# Fitting a nanobody to a plasmid stabilization protein

An arginine sits in a loop of our target, a plasmid stabilization system protein from Bacteroidota. The starting nanobody meets it with a tryptophan, a tyrosine and a glutamate.

Target sequence: MNYTRIVKPEAELDILRSAQWYERKQQDLGLRFLDEVEEKLDLITSNPLHYQVRYNTIRFSLIKHFPYAIHFIVEDKNVVVLAVLGTREDPDKWQ

Starting nanobody: QVQLVETGGGLVQPGGSLRLSCAASGFTFSDYLMGWARQVPGKGLEWVSYIFGNGRTYYQDSVKGRFTISRDNAKSTVYLQMNSLKPEDTAVYYCATEEADDDDYGNKISWGQGTQVTVSS

Co-folded model of the target and the binder:
């Protein structure tokens, strides 16, 4: 393991809020979301330079079965997760 | 059978404007991330702008405030409005779409053929 994962507080909140939203929609769906986020974070941490820089120094990776992207940067031996943001329209997202 | 066809390139004076269009087919357009990249002569390929299915946009710093990406899901078309053009913006502009790759390491990118933009006096 060559990189240390650092998840910014805003990204932790992104993950939590999205998981809670999914769990309200269907039992265990929030858990599946969390599993896919953790799996992707493991992949990113193991080989973060595989992901292209997209804007400024920020890279992103798309989550396989949920319409979300993980936004991160690489600083030395650190993978810094900045945000976990939705990529598609959410029927319940706005009031 | 993803197809992306760019139009709207051409020759323009510095300070001028162009609007690039990219017509898409072969996938559910409204669900997909769309983007523009450019190949500047003597440099590598660089990303210019992205727009996600929910309308969230991102821009390279050098074009922010001058370029605007937008999408029309009904027409399966993404646009790049380029204002205040500079000679440094001269490049072949490519439309792209992306999806999560099954190999777990990256995104699968599909590219158009490109359209030439030349900014010269």
């Amino acid at each position: 393991m060559n990189y240390t994962r650092i998840v910014k507080p805003e990204a932790e909140l992104d993950i939590l809020r999205s998981a809670q939203w999914y769990e309200r929609k269907q039992q265990d769906l929030g858990l599946r979301f969390l599993d896919e986020v953790e799996e992707k974070l493991d992949l990113i941490t193991s080989n973060p330079l595989h992901y292209q820089v997209r804007y400024n120094t920020i890279r992103f990776s798309l989550i396989k079965h949920f319409p979300y992207a993980i936004h991160f940067i690489v600083e030395d031996k650190n993978v810094v997760v900045l945000a976990v943001l939705g990529t598609r329209e959410d029927p319940d997202k706005w009031q | 059978q993803v197809q992306l066809v760019e139009t709207g390139g051409g020759l323009v004076q510095p300070g001028g404007s162009l609007r690039l269009s990219c017509a898409a087919s072969g996938f559910t357009f409204s669900d997909y991330l769309m983007g523009w990249a450019r190949q500047v002569p003597g440099k590598g390929l660089e990303w210019v702008s992205y727009i996600f299915g929910n309308g969230r946009t991102y821009y390279q710093d050098s074009v922010k405030g001058r370029f605007t990406i937008s999408r029309d899901n009904a027409k399966s078309t993404v646009y790049l409005q380029m204002n205040s053009l500079k000679p440094e913006d001269t490049a072949v502009y490519y439309c792209a779409t992306e999806e999560a790759d099954d190999d777990d390491y990256g995104n699968k990118i599909s590219w158009g053929q490109g359209t030439q933009v030349t900014v010269s006096s």

That arginine is the target's Arg54. Numbering runs sequentially along each chain, with no antibody scheme. All structures and outcomes here come from computation, not from experiment. Each mutant alters the best nanobody so far, called the baseline.

## 1. Can leucine stand in for phenylalanine 52?

In CDR2, phenylalanine 52 to leucine removes a ring that rests on the target's Phe60 and Thr87. Predicted affinity falls, and the mutant cannot be placed reliably. The broad aromatic face probably supplies packing that leucine cannot.

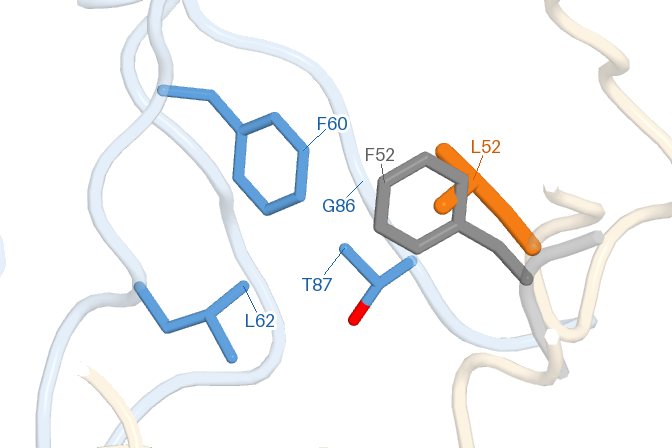
Phenylalanine 52 to leucine, with the old side chain gray, the new one orange, and target residues Phe60, Leu62, Gly86 and Thr87 blue. Throughout, dashed lines are the polar contacts of just the one model drawn; the text counts only contacts that most of the models share.

## 2. What does an acid do at position 59?

Tyrosine 59 to glutamate changes a CDR2 residue that only grazes the target's Tyr55. The mutation is predicted to be tolerated, and the baseline stays. Glutamate merely brushes target Tyr55 and Asn56, so the position looks peripheral.

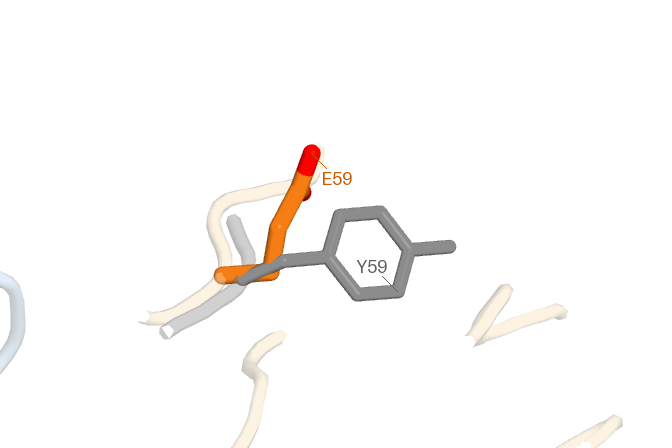
Tyrosine 59 to glutamate, with no target residue near enough to draw.

## 3. What about proline at position 58?

Tyrosine 58 to proline replaces a CDR2 ring lying against the target's Tyr55 and His71. The prediction is about level, so the mutation is not adopted. Proline keeps only the Tyr55 contact. Hydrogen bonds to target Gln52, Gly86 and Thr87 disappear elsewhere, perhaps offset by a new backbone bond between binder Gly53 and target Gly86.

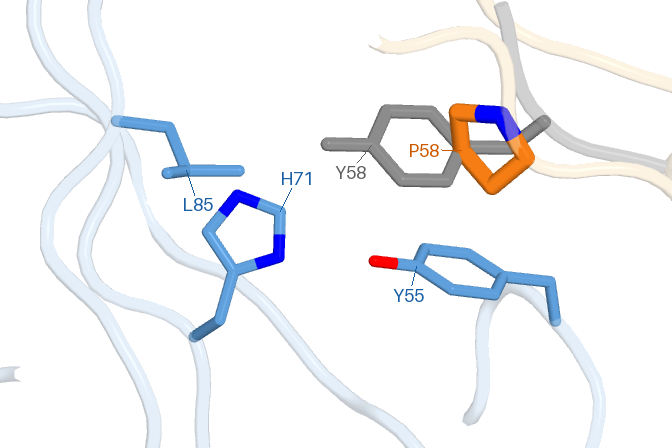
Tyrosine 58 to proline beside target Tyr55, His71 and Leu85.

## 4. What if CDR2 and CDR3 change together?

This mutant combines phenylalanine 52 to threonine, arginine 56 to asparagine, alanine 100 to glutamine and asparagine 107 to isoleucine. The original CDR2 pair touches the target's Phe60 and Leu85 through Thr87, while the CDR3 pair meets its Leu62.

The calculation strongly disfavors the set and finds no dependable binding arrangement. Losing the binder's Phe52 ring may contribute, as in the first mutant, but the effects cannot be separated.

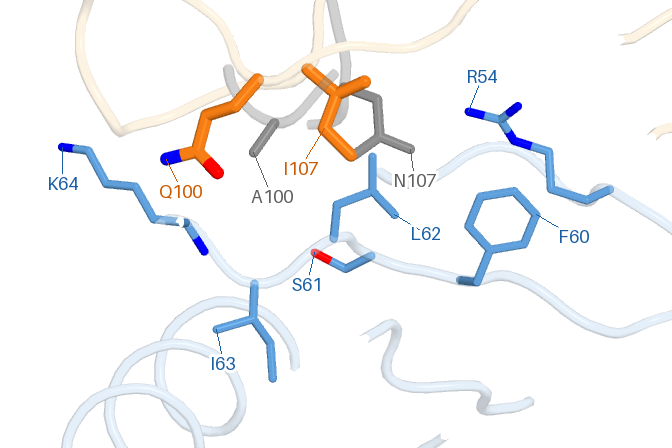
Asparagine 107 to isoleucine and alanine 100 to glutamine, overlaid on the baseline pose near target Phe60, Leu62 and Lys64.

## 5. How does a reshaped CDR2 fare?

Here tyrosine 50 to phenylalanine joins glycine 53 to alanine, arginine 56 to tyrosine and tyrosine 58 to proline. In that order, the old residues contact the target's Arg54 and Phe60, its Thr87 backbone, its Leu85 and Gly86, and its Tyr55 and His71.

The mutant comes out ahead in the prediction and becomes the baseline. Binder Phe50 keeps its packing but gives up the hydrogen bond to target Arg54. The new alanine retains the backbone bond and reaches target Arg88. The new tyrosine lies on target Leu85 and hydrogen bonds to Tyr55, which the proline also touches.

Elsewhere, binder Leu33 gains contact with target Leu62, and binder Gln60 bonds to the backbone of target Asn56. A better overall fit is plausible, though no single mutation can take the credit.

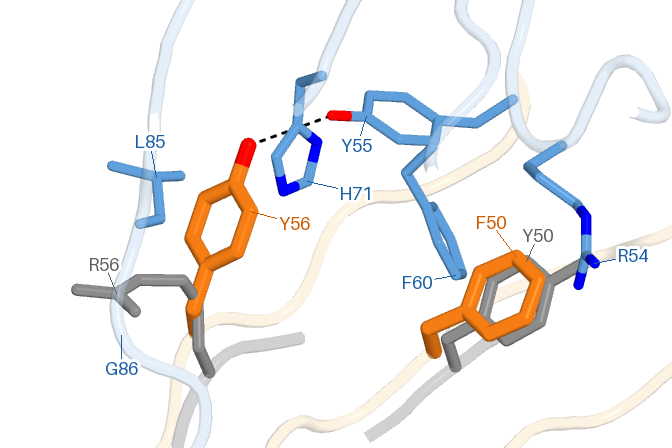
Tyrosine 50 to phenylalanine and arginine 56 to tyrosine among target Arg54, Tyr55, Phe60 and Leu85.

## 6. Does position 105 need a ring?

In CDR3, tyrosine 105 to valine shrinks a residue that meets the target's His50 through packing and a backbone hydrogen bond. Predicted affinity holds steady, and the baseline is unchanged. Valine preserves both interactions, suggesting that the ring is dispensable.

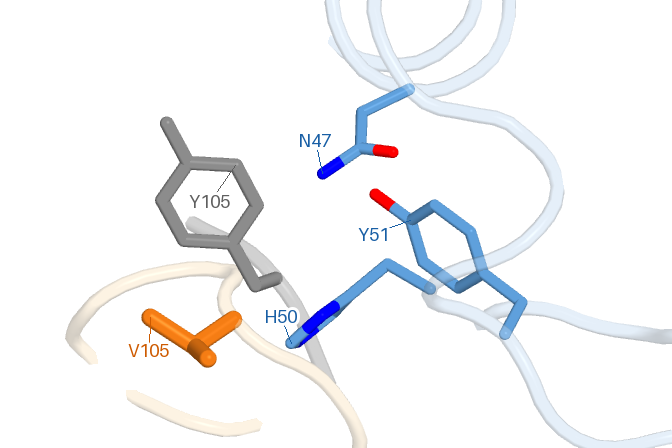
Tyrosine 105 to valine near target Asn47, His50 and Tyr51.

## 7. What does lysine do at position 100?

Alanine 100 to lysine lengthens a small CDR3 side chain resting on the target's Leu62. The calculation disfavors it. Lysine extends its reach to target Ile63 and Lys64, but binder Leu33 loses target Leu62. Bringing positive charges together may cost more than the added contact returns.

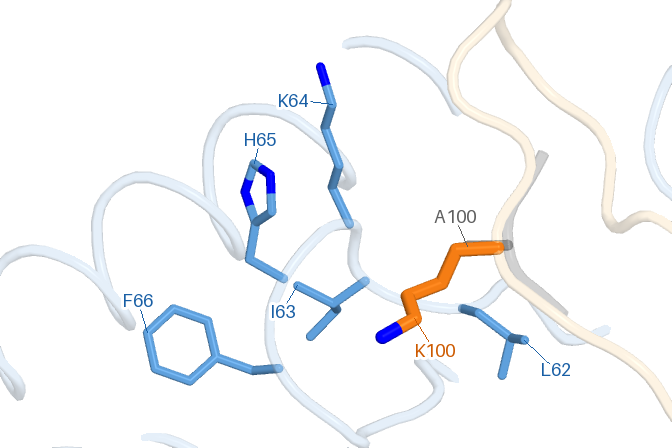
Alanine 100 to lysine beside target Leu62, Ile63 and Lys64.

## 8. What if every CDR changes at once?

The mutations are leucine 33 to phenylalanine, asparagine 54 to tryptophan, tyrosine 105 to threonine and asparagine 107 to methionine. The old residues contact, respectively, the target's Phe60 and Leu62, its Gly86 through Arg88, its His50, and its Leu62.

This combination is predicted to be severely damaging, and no trustworthy complex emerges. Bulkier side chains may crowd the interface while asparagine hydrogen bonds are lost, but no one mutation can be blamed.

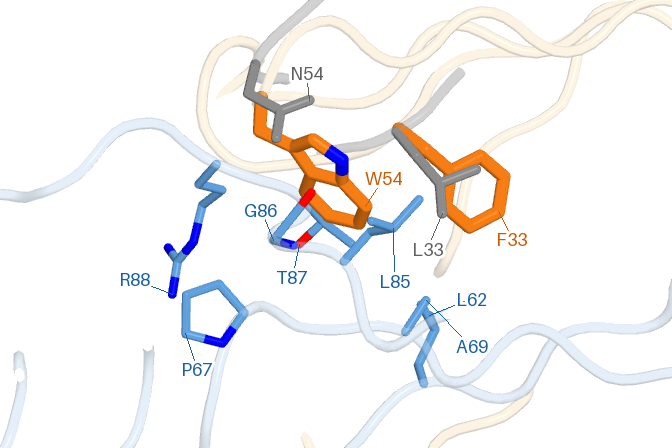
Asparagine 54 to tryptophan and leucine 33 to phenylalanine, overlaid on the baseline pose near target Leu62, Gly86, Thr87 and Arg88.

## 9. How does valine fare at position 100?

Alanine 100 to valine adds uncharged bulk at the contact with the target's Leu62. It draws level in the prediction, so alanine stays. Valine touches target Leu62 and Lys64, which suggests that lysine's problem is its charge or length.

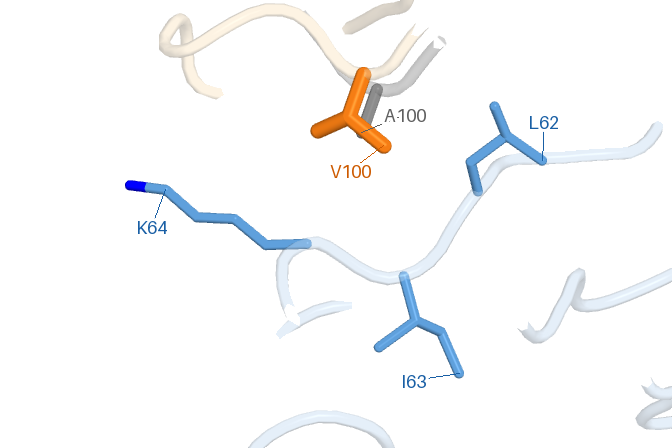
Alanine 100 to valine beside target Leu62, Ile63 and Lys64.

## 10. Can position 105 take proline?

Tyrosine 105 to proline alters the residue whose backbone bonds to the target's His50. Predicted affinity falls sharply, leaving the nanobody's placement uncertain. Since valine is tolerated, the likely cause lies in the backbone, which proline constrains and deprives of an amide hydrogen.

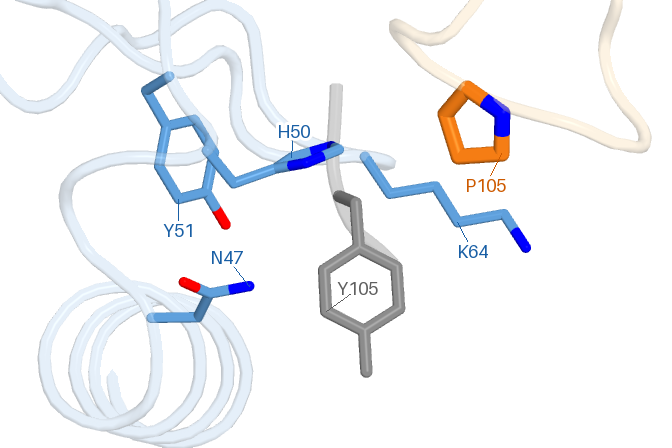
Tyrosine 105 to proline, overlaid on the baseline pose near target Asn47, His50 and Tyr51.

## 11. Can position 105 take leucine?

Tyrosine 105 to leucine again replaces the ring lying on the target's His50. The calculation shows no real preference, and tyrosine remains. Leucine keeps the packing and backbone bond, supporting a loose side chain requirement. Binder Gln60 loses its bond to target Asn56 at no apparent cost.

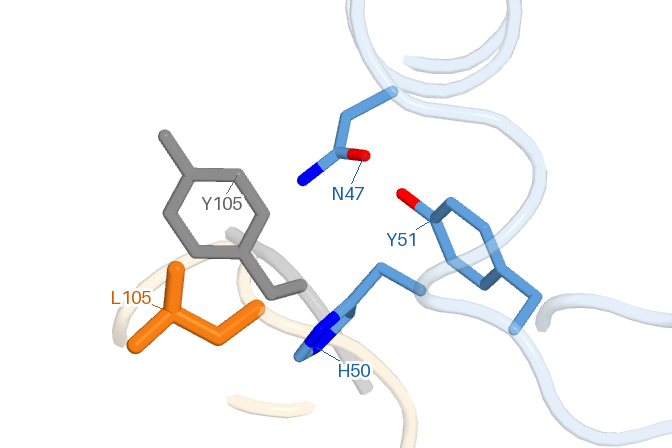
Tyrosine 105 to leucine near target Asn47, His50 and Tyr51.

## 12. What does arginine do at position 109?

Isoleucine 109 to arginine changes a CDR3 residue that skims the target's Gln52 and Arg54. The mutant comes out behind in the prediction. The new arginine hydrogen bonds to target Gln52 but sits near Arg54, and binder Leu33 loses target Leu62. Charge repulsion plausibly outweighs the new bond.

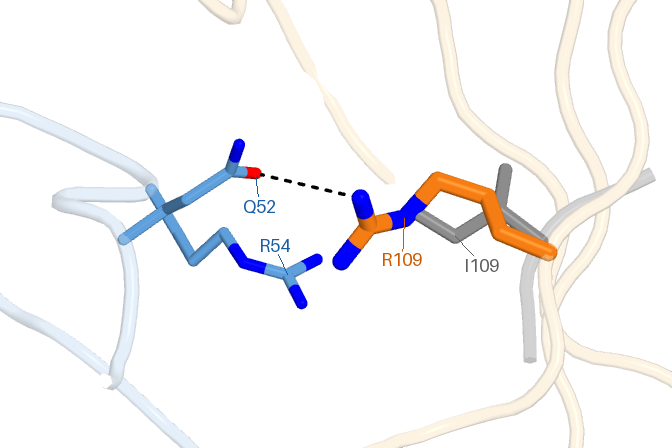
Isoleucine 109 to arginine beside target Gln52 and Arg54.

## 13. Does lysine suit position 58?

Proline 58 to lysine swaps a rigid residue against the target's Tyr55 for a flexible, charged one. This is predicted to be damaging. Lysine still touches Tyr55, but binder Tyr56 loses its hydrogen bond to that residue. Since tyrosine and proline are both accepted here, the position may prefer an uncharged ring.

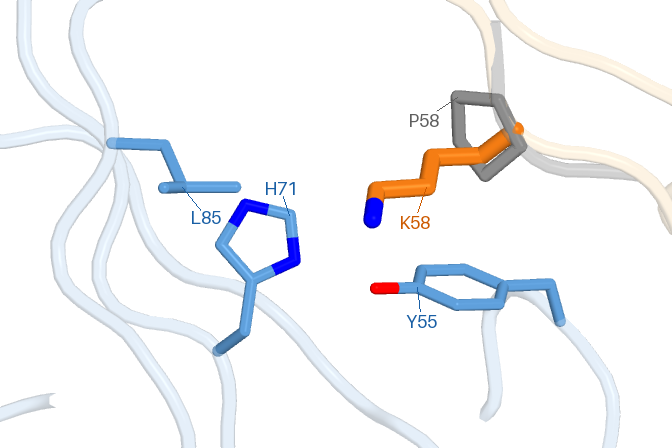
Proline 58 to lysine near target Tyr55, His71 and Leu85.

## 14. Does position 50 need to be aromatic?

Phenylalanine 50 to isoleucine removes a ring that contacts the target's Arg54 and Phe60. Predicted affinity rises, making this the new baseline. Isoleucine keeps only the Phe60 contact, and binder Tyr56 loses its bond to target Tyr55, so that bond seems inessential. The contacts do not explain the gain.

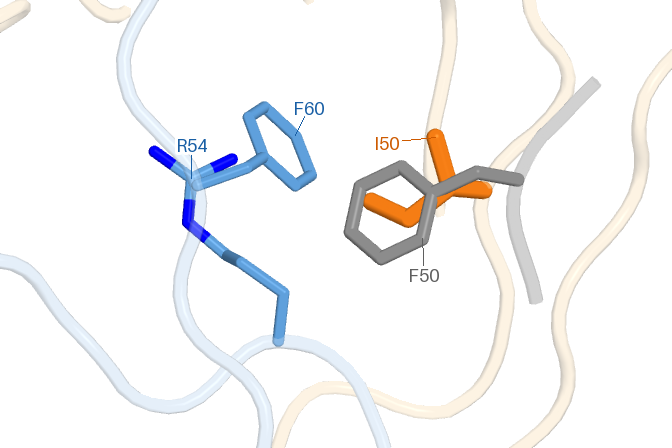
Phenylalanine 50 to isoleucine beside target Arg54 and Phe60.

## 15. Can tryptophan replace glutamate 98?

Glutamate 98 to tryptophan exchanges CDR3's salt bridge with the target's Arg54 for a large ring. The mutant falls far behind in the prediction, with no convincing placement. Lost charge pairing, added bulk or both could be responsible.

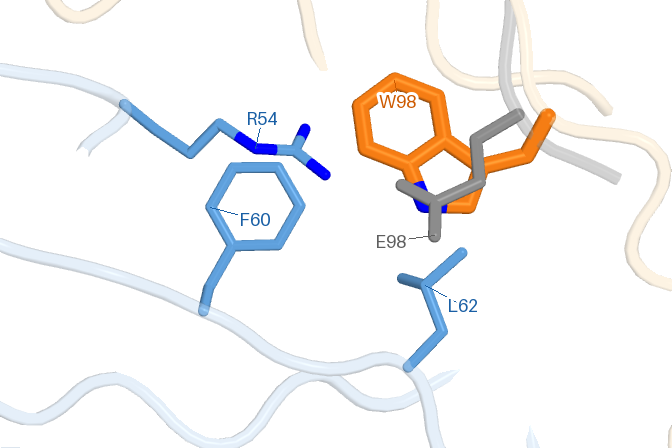
Glutamate 98 to tryptophan, overlaid on the baseline pose near target Arg54, Phe60 and Leu62.

## 16. How do branched side chains and a proline combine?

This mutant carries leucine 33 to isoleucine, alanine 53 to threonine, proline 58 to isoleucine and tyrosine 105 to proline. The old residues meet, respectively, the target's Phe60 and Leu62, its Thr87 and Arg88, its Tyr55, and its His50.

The set is heavily disfavored by the calculation, and its binding geometry is unresolved. Proline at 105 is very damaging alone and could account for this, leaving the other mutations' effects unknown.

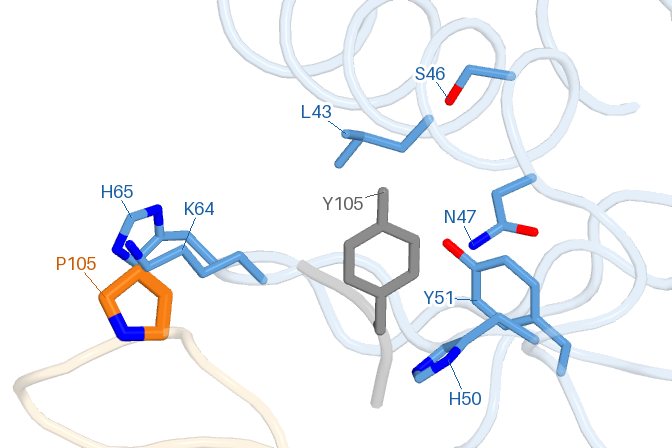
Tyrosine 105 to proline, overlaid on the baseline pose near target Leu43, Asn47, His50 and Tyr51.

## What this target wants

The best design combines tyrosine 50 to isoleucine, glycine 53 to alanine, arginine 56 to tyrosine and tyrosine 58 to proline, all in CDR2. It comes out far ahead of the start in the prediction, although its modelled interface is only moderately confident.

Final nanobody: QVQLVETGGGLVQPGGSLRLSCAASGFTFSDYLMGWARQVPGKGLEWVSIIFANGYTPYQDSVKGRFTISRDNAKSTVYLQMNSLKPEDTAVYYCATEEADDDDYGNKISWGQGTQVTVSS

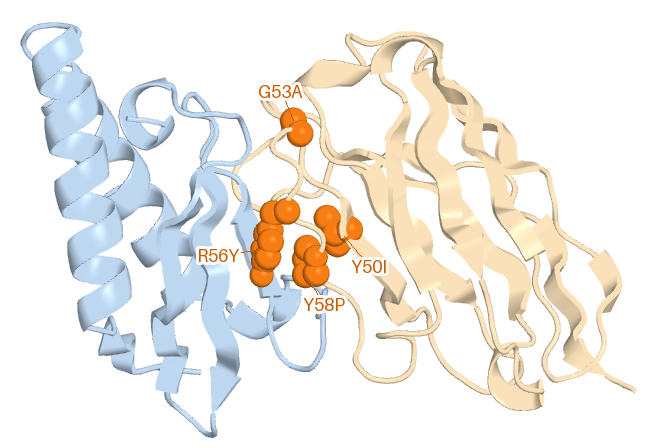
The final complex, with the target pale blue, the nanobody pale orange and side chains that differ from the start as orange spheres.

The predictions favor hydrophobic cover for the target's strand residues Phe60 and Leu62, supplied by binder Leu33, Ile50 and an aromatic Phe52. They also favor an acidic partner for target Arg54, here binder Glu98, with framework Trp47 packed against the same arginine.

In the favored model, binder Ala53 and Asn54 hydrogen bond to the target's backbone at Gly86 and Thr87, while binder Asp31 meets target Arg88. Uncharged Pro58 on the binder rests against target Tyr55. Binder position 100 accepts alanine or valine, and position 105 accepts tyrosine, valine or leucine.

The calculations argue against positive side chains at binder positions 58, 100 and 109, against proline at 105, and against giving up the ring at 52 or trading the acid at 98 for bulk.